Reading substitutions in a nanobody against an RH1 domain-containing protein

The target is an RH1 domain-containing protein from Sedentaria: MASETDTLSPVDVYDIAATIGKEFEKIIDNYGPEAVTELMPKIITVLEHLEILSNNNQKENAEISELRFSIERLQADKKAKHEERMKYEKVCSSN

The starting binder is a nanobody, numbered sequentially along its chain: EVQLVESGGGVVQPGGSLRLSCVASRITLNGYFIAWYRQTPGNQRDWLATIASRLLLLYADSVKGRFTVSRDNAKNTVYLQMNSLRPEDTALYYCRDLRYDYWGQGTLVTVSS

The two are predicted to dock like this:
């Protein structure tokens, strides 16, 4: 089943970062922080981009939900006005 | 020239807490790799923690759960919060900029009753 929530969330990014951090800690404990000095900036760049993109996706999903709600409200209002008009027409024609 | 200055060391009882500070001159610490080390007499410096970014905070097993590294960009300061201190935590504590290999002068922490 397709879902609008199949995208990467900010929480997912934080979980990925934590997992990567645990691996860095193992390498540093065994070989020192110099062993990861060149790799770590590259990984940080990727993670920060993922965080930005996940936040943008979250904002877009919230906007889509707001627009869907507005469409439903406008459709309900249109139906209500139609039904109200039919009442006036019925009242007026009975006399 | 770049200078790192540690502060906040002192004497504390076992089980106590201290917060160390590392302040840099002439560079911003935002986005830089700052690591904390400690050294006892006759031994090499031991790595304790690294703050690489807001997303990557790294700790040695010996201090995990007790020490927390953090950054205050407004004050250009990195902190090491040390809780549940033990006598074996007695050492000279250093901060180090891993990218440029700068070291501070150290701040002494003594844990004794």
């Amino acid at each position: 089943m397709a879902s609008e929530t199949d995208t990467l969330s900010p929480v997912d990014v934080y979980d990925i970062a934590a997992t990567i951090g645990k691996e860095f800690e193992k390498i540093i404990d065994n070989y020192g922080p110099e062993a990861v000095t060149e790799l770590m900036p590259k990984i940080i760049t990727v993670l920060e981009h993922l965080e930005i993109l996940s936040n943008n996706n979250q904002k877009e999903n919230a906007e889509i939900s707001e627009l869907r709600f507005s469409i439903e409200r406008l459709q309900a209002d249109k139906k209500a006005k139609h039904e109200e008009r039919m009442k006036y027409e019925k009242v007026c024609s009975s006399n | 020239e770049v200078q790192l200055v540690e502060s906040g060391g002192g004497v504390v009882q076992p089980g106590g807490s201290l917060r160390l500070s590392c302040v840099a001159s002439r560079i911003t610490l935002n986005g830089y790799f700052i690591a904390w080390y400690r050294q006892t007499p006759g031994n090499q410096r031991d790595w304790l923690a690294t703050i690489a970014s807001r997303l990557l905070l790294l700790y040695a097993d010996s201090v995990k759960g007790r020490f927390t590294v953090s950054r205050d960009n407004a004050k250009n300061t990195v902190y090491l919060q040390m809780n549940s201190l033990r006598p074996e935590d007695t050492a000279l504590y250093y901060c180090r900029d891993l990218r440029y290999d700068y070291w501070g002068q150290g701040t002494l922490v003594t844990v004794s009753s």

No experiment stands behind the structures or binding outcomes given here; all are computed predictions.

Would S53G, in the binder's CDR2, count as an affinity-maturing change? Yes, it is predicted to mature affinity. Serine packs against target I44, whereas glycine only grazes I44 and E48. The gains lie elsewhere: binder R54 now packs against target E48 and makes a backbone hydrogen bond to it, and framework Y37 reaches target P33. Removing the side chain may let the loop settle more favorably against the target helix. S53G joins the baseline, the best design so far.

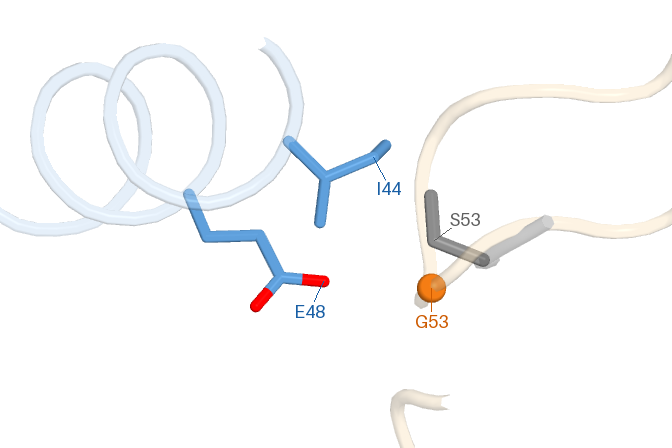
S53G beside target I44 and E48, with the old side chain in gray, the new one in orange and target residues in blue. In every panel, a dashed line is a polar contact in that particular model; the text follows the consensus of the predictions, so the two can differ.

In which direction does R99E, in CDR3, shift affinity for the target? Neither; predicted affinity is essentially unchanged. Neither arginine nor glutamate holds a lasting contact with the target, which probably explains why even a charge reversal matters so little. The baseline keeps R99.

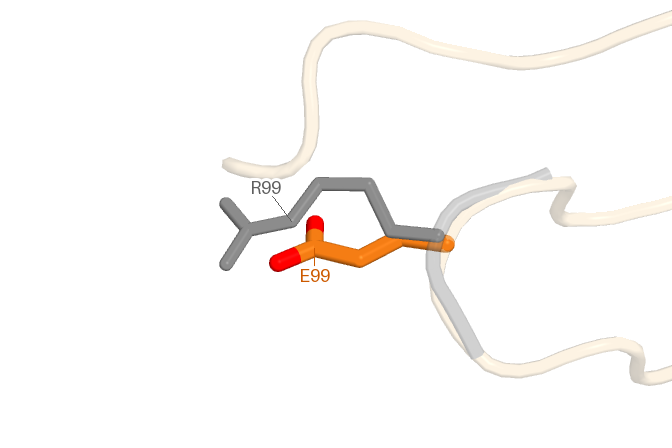
R99E, with no target residue near enough to be drawn.

Does L56Y, in CDR2, strengthen binding to the target? No, predicted binding gets much weaker. Leucine sits against target A17, F24, I44 and L47, a hydrophobic patch well suited to a branched aliphatic side chain. With tyrosine, the binder has no reliable placement. The longer, rigid ring and its polar hydroxyl probably fit this patch poorly, and L56 stays.

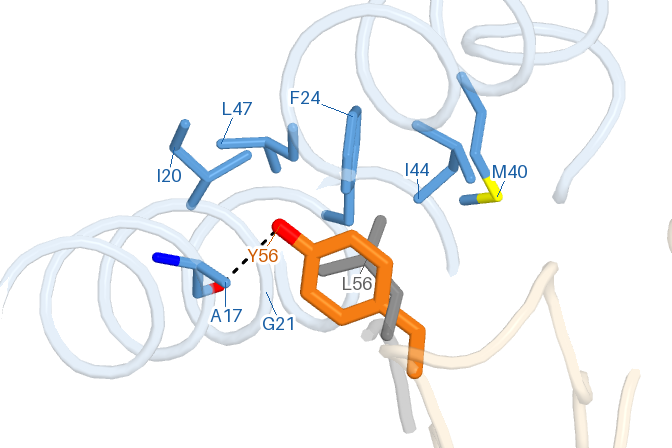
L56Y among target A17, I20, G21, F24, M40, I44 and L47.

What would you expect from A52W, also in CDR2? Expect far weaker binding. Alanine's methyl group rests against target M40 and I44, and the tryptophan variant yields no dependable model of the complex. Although both side chains are largely nonpolar, a site that a methyl already reaches probably has no room for an indole. A52 is retained.

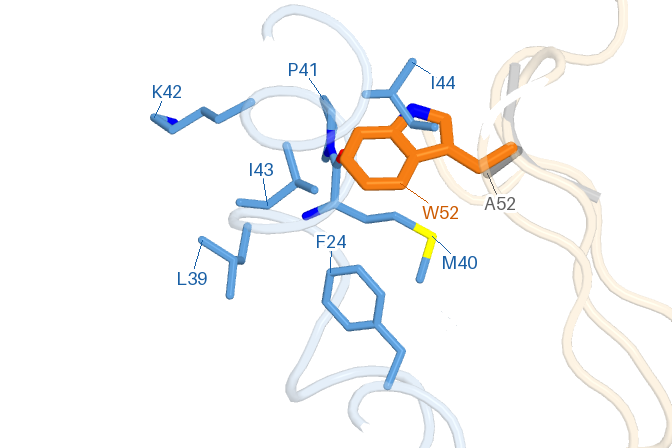
A52W laid onto the earlier design's pose, with target F24, L39, M40, P41, K42, I43 and I44.

Does G53R, in CDR2, compromise recognition of the target? Yes, recognition is predicted to suffer. Arginine looks productive in isolation, packing against target I44 and forming a salt bridge with E48, both of which glycine merely brushes. But binder R54 loses its backbone hydrogen bond, packing and salt bridge with that same glutamate. The new contacts seem to displace a better set, so the baseline keeps G53.

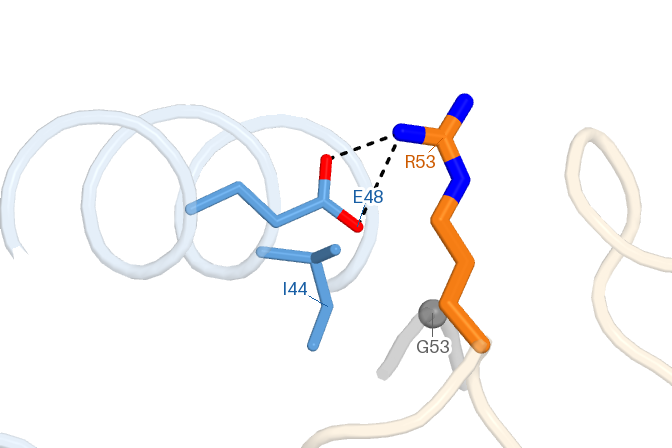
G53R next to target I44 and E48.

Would R54G, in CDR2, be considered affinity-maturing? No, it sharply erodes predicted affinity. Arginine forms salt bridges with target E48 and E51, and also engages E48 through packing and a backbone hydrogen bond. Glycine sustains no contact at all. A long, positively charged side chain complements these two acidic residues, and its loss probably removes a major anchor. R54 stays.

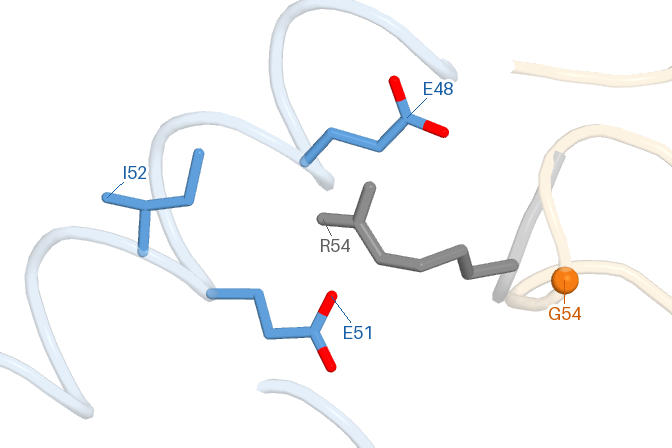
R54G with target E48, E51 and I52.

Which way does L58Y, in CDR2, move affinity? Downward; predicted affinity falls steeply. Leucine lies against target G21, F24, E25 and M40, while the tyrosine variant cannot be positioned with confidence. Because target G21 has no side chain, it leaves a shallow hollow on the helix that may accept leucine but not a longer aromatic group. The baseline is unchanged.

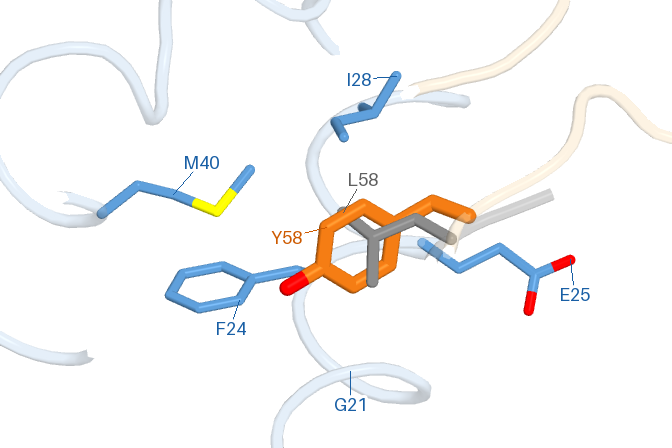
L58Y among target G21, F24, E25, I28 and M40.

Does L58R, at the same position, strengthen binding? No, binding is modelled as far weaker. Target E25 might seem a natural partner for arginine, but leucine's contacts also include the nonpolar F24 and M40, and no convincing complex emerges with arginine in its place. Together with L58Y, this suggests a site that wants a compact hydrocarbon side chain. L58 remains.

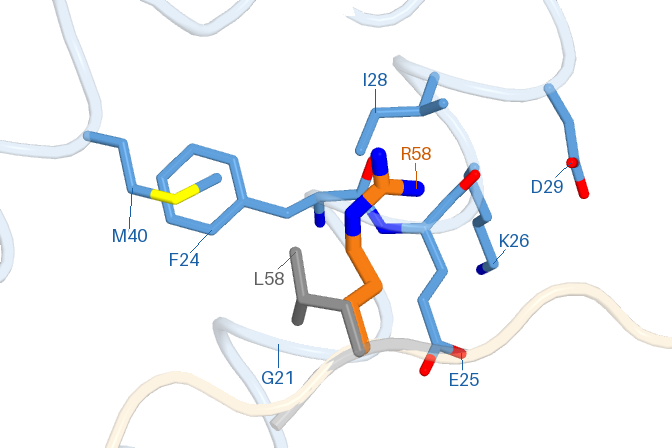
L58R laid onto the earlier design's pose, with target G21, F24, E25, K26, I28, D29 and M40.

What would you expect if R54Y were applied to the binder's CDR2? Expect weaker binding. Tyrosine only skims target E48, giving up arginine's backbone hydrogen bond and both salt bridges, and binder Y37 loses its contact with target P33. The predicted setback is smaller than with glycine, so bulk may count for something, but a neutral ring apparently cannot replace the positive charge. The baseline keeps R54.

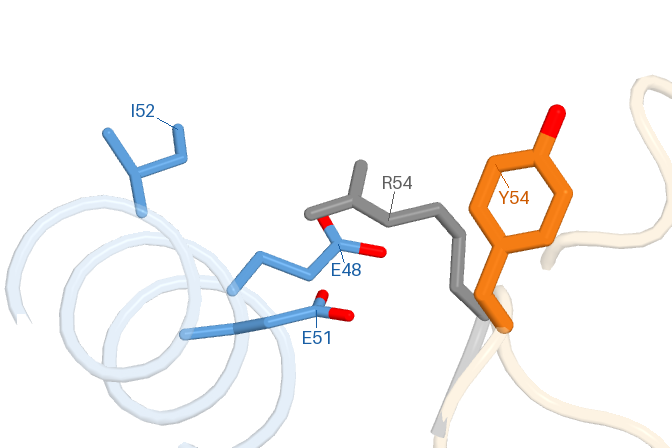
R54Y with target E48, E51 and I52.

Does L55E, in CDR2, compromise recognition? Yes, predicted recognition is severely compromised. Leucine packs against target Y14, L47, E48 and E51, whereas the glutamate variant finds no trustworthy binding arrangement. The substitution probably costs twice, removing hydrophobic packing and bringing a negative charge close to two target glutamates. L55 is kept.

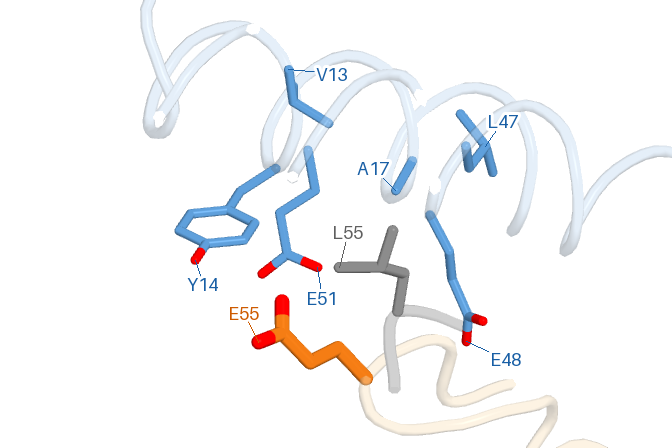
L55E laid onto the earlier design's pose, with target V13, Y14, A17, L47, E48 and E51.

Would L98F, in CDR3, qualify as an affinity-maturing change? Yes, modelled affinity improves. In the baseline, leucine makes only a glancing contact with target T37, while phenylalanine packs against target P33. Aromatic rings often sit well against proline, and the larger side chain seems to take up space that leucine leaves unused. L98F is carried forward, making the baseline S53G/L98F.

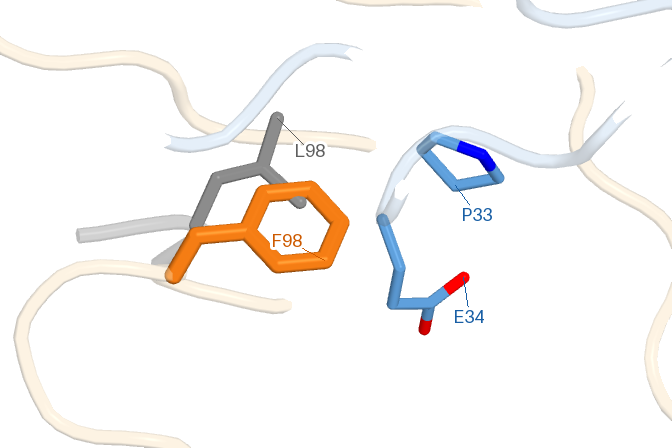
L98F near target P33 and E34.

In which direction does G53S, restoring the original CDR2 residue, shift affinity? Downward; affinity likely drops. Serine and glycine both touch target I44 and E48 only lightly, but with serine, binder R54 loses its backbone hydrogen bond to target E48 and binder L56 no longer packs against target A17. This mirrors the first trial and suggests that glycine helps by positioning its neighbors. G53 stays.

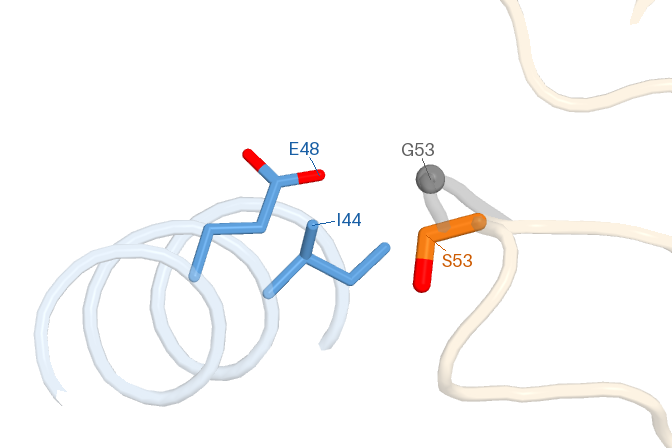
G53S beside target I44 and E48.

Does G53I, at that same position, strengthen binding? No, computed binding becomes much weaker. Glycine's light contact with target I44 and E48 might look like a gap worth filling with a hydrophobic group, yet the isoleucine variant has no credible docked position. Branching right next to the backbone may crowd the target or prevent the loop shape that glycine allows. The baseline stands.

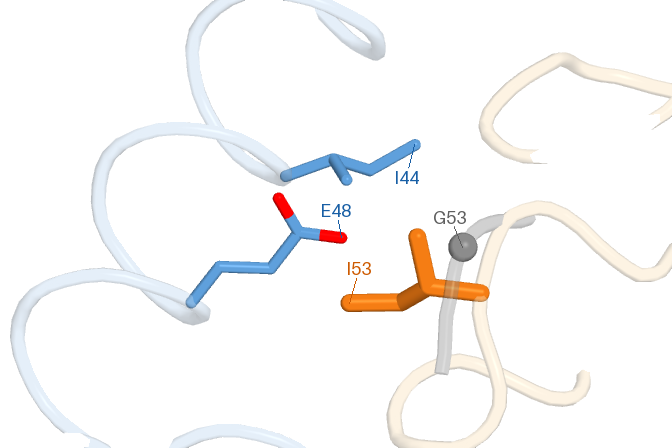
G53I beside target I44 and E48.

What would you expect from L56Y in CDR2 now that the baseline includes L98F? Expect much weaker binding again. Leucine here packs against target A17, F24 and L47, and tyrosine once more leaves the placement of the binder uncertain. The added CDR3 contact does not rescue it, consistent with a local mismatch at this hydrophobic patch. L56 is retained.

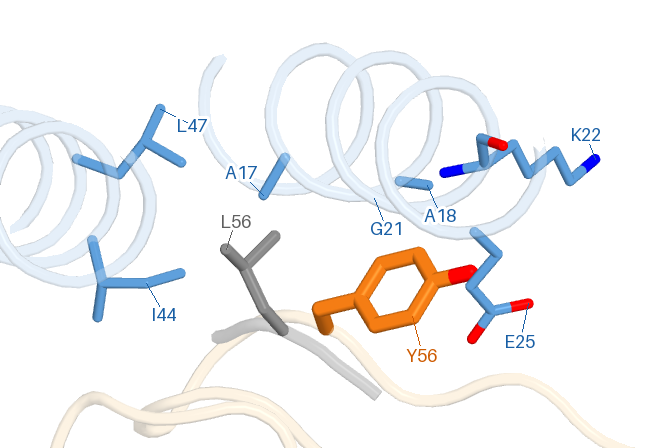
L56Y with target A17, A18, G21, K22, E25, I44 and L47.

Does G53H, in CDR2, compromise recognition of the target? Yes, the prediction is for poorer recognition. Histidine packs against target I44 and E48 more fully than glycine, and binder L56 picks up target I20. However, binder R54 loses its backbone hydrogen bond to target E48, and binder L55 comes away from target L47 and E48. As with serine and arginine, a side chain here seems to unsettle the rest of the loop. The baseline keeps G53.

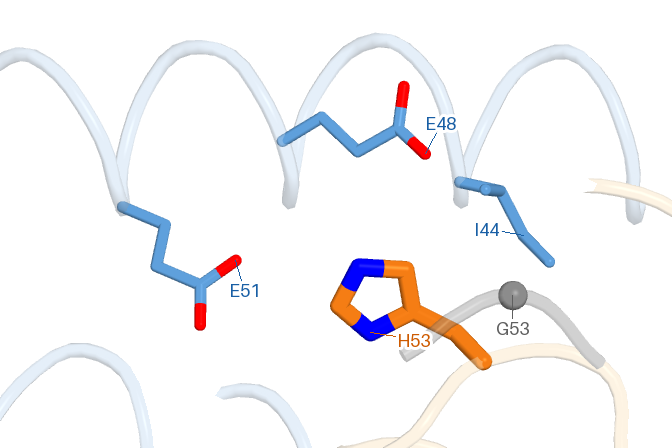
G53H with target I44, E48 and E51.

Would I34M, in CDR1, be considered affinity-maturing? Yes, predicted affinity rises. Neither isoleucine nor methionine keeps a steady contact with the target, so the contacts do not explain the gain. This position usually points into a nanobody's core, and an indirect effect on neighboring binder F33 is possible but remains conjecture. I34M joins the baseline.

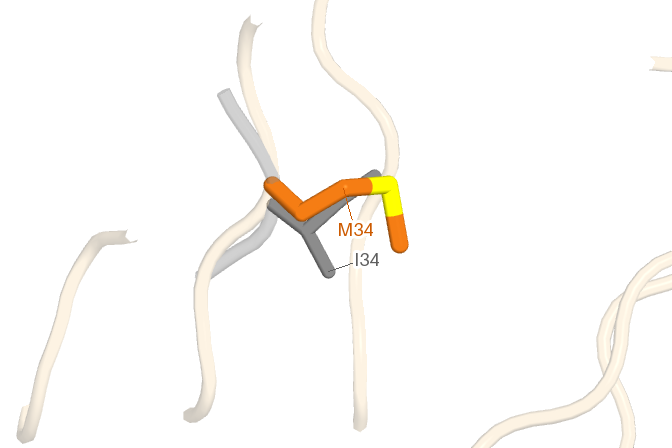
I34M, with no target residue within drawing range.

The best design overall is I34M/S53G/L98F. It is predicted to bind much better than the starting nanobody, although confidence in its modelled interface is only moderate.

Its sequence is: EVQLVESGGGVVQPGGSLRLSCVASRITLNGYFMAWYRQTPGNQRDWLATIAGRLLLLYADSVKGRFTVSRDNAKNTVYLQMNSLRPEDTALYYCRDFRYDYWGQGTLVTVSS

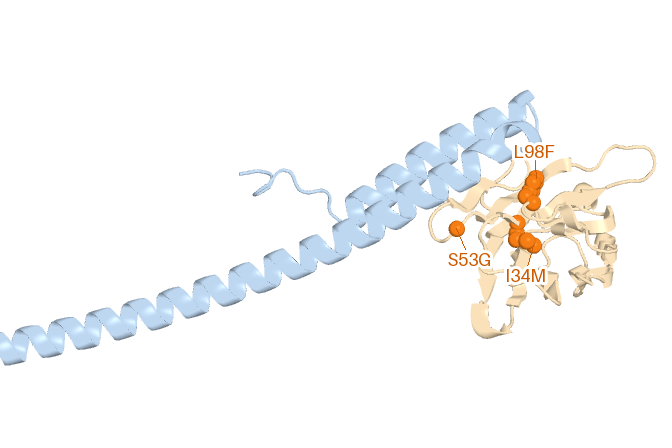
The whole final complex, with the target in pale blue, the binder in pale orange and the side chains that differ from the start as orange spheres.

Against this helical target, the predictions favor a closely fitted, largely hydrophobic CDR2 with a positive charge at its edge. Binder L55 covers target Y14 and L47, L56 covers A17, F24 and L47, and L58 covers G21, F24 and E25. Binder position 52 suits a small side chain against target M40 and I44, position 54 suits arginine facing target E48 and E51, and position 53 does best as glycine, apparently by letting its neighbors engage. Outside CDR2, phenylalanine is favored at binder 98, against target P33, and methionine at binder 34, for reasons that remain unclear.

Other contacts appear in the final model but are not tested by substitution. Binder F33 packs against target T37, M40 and P41, binder Y37 and W47 meet target P33, and W47 also meets target I28. Binder Y59 and K64 engage target E25, and binder R96 pairs with target E34.

The predictions argue against tryptophan at binder 52, tyrosine at 56 or 58, glutamate at 55, arginine at 58 and removal of the charge at 54. They also disfavor every side chain tried at 53, even those that add contacts of their own, so a new contact is best weighed against what the neighboring residues lose.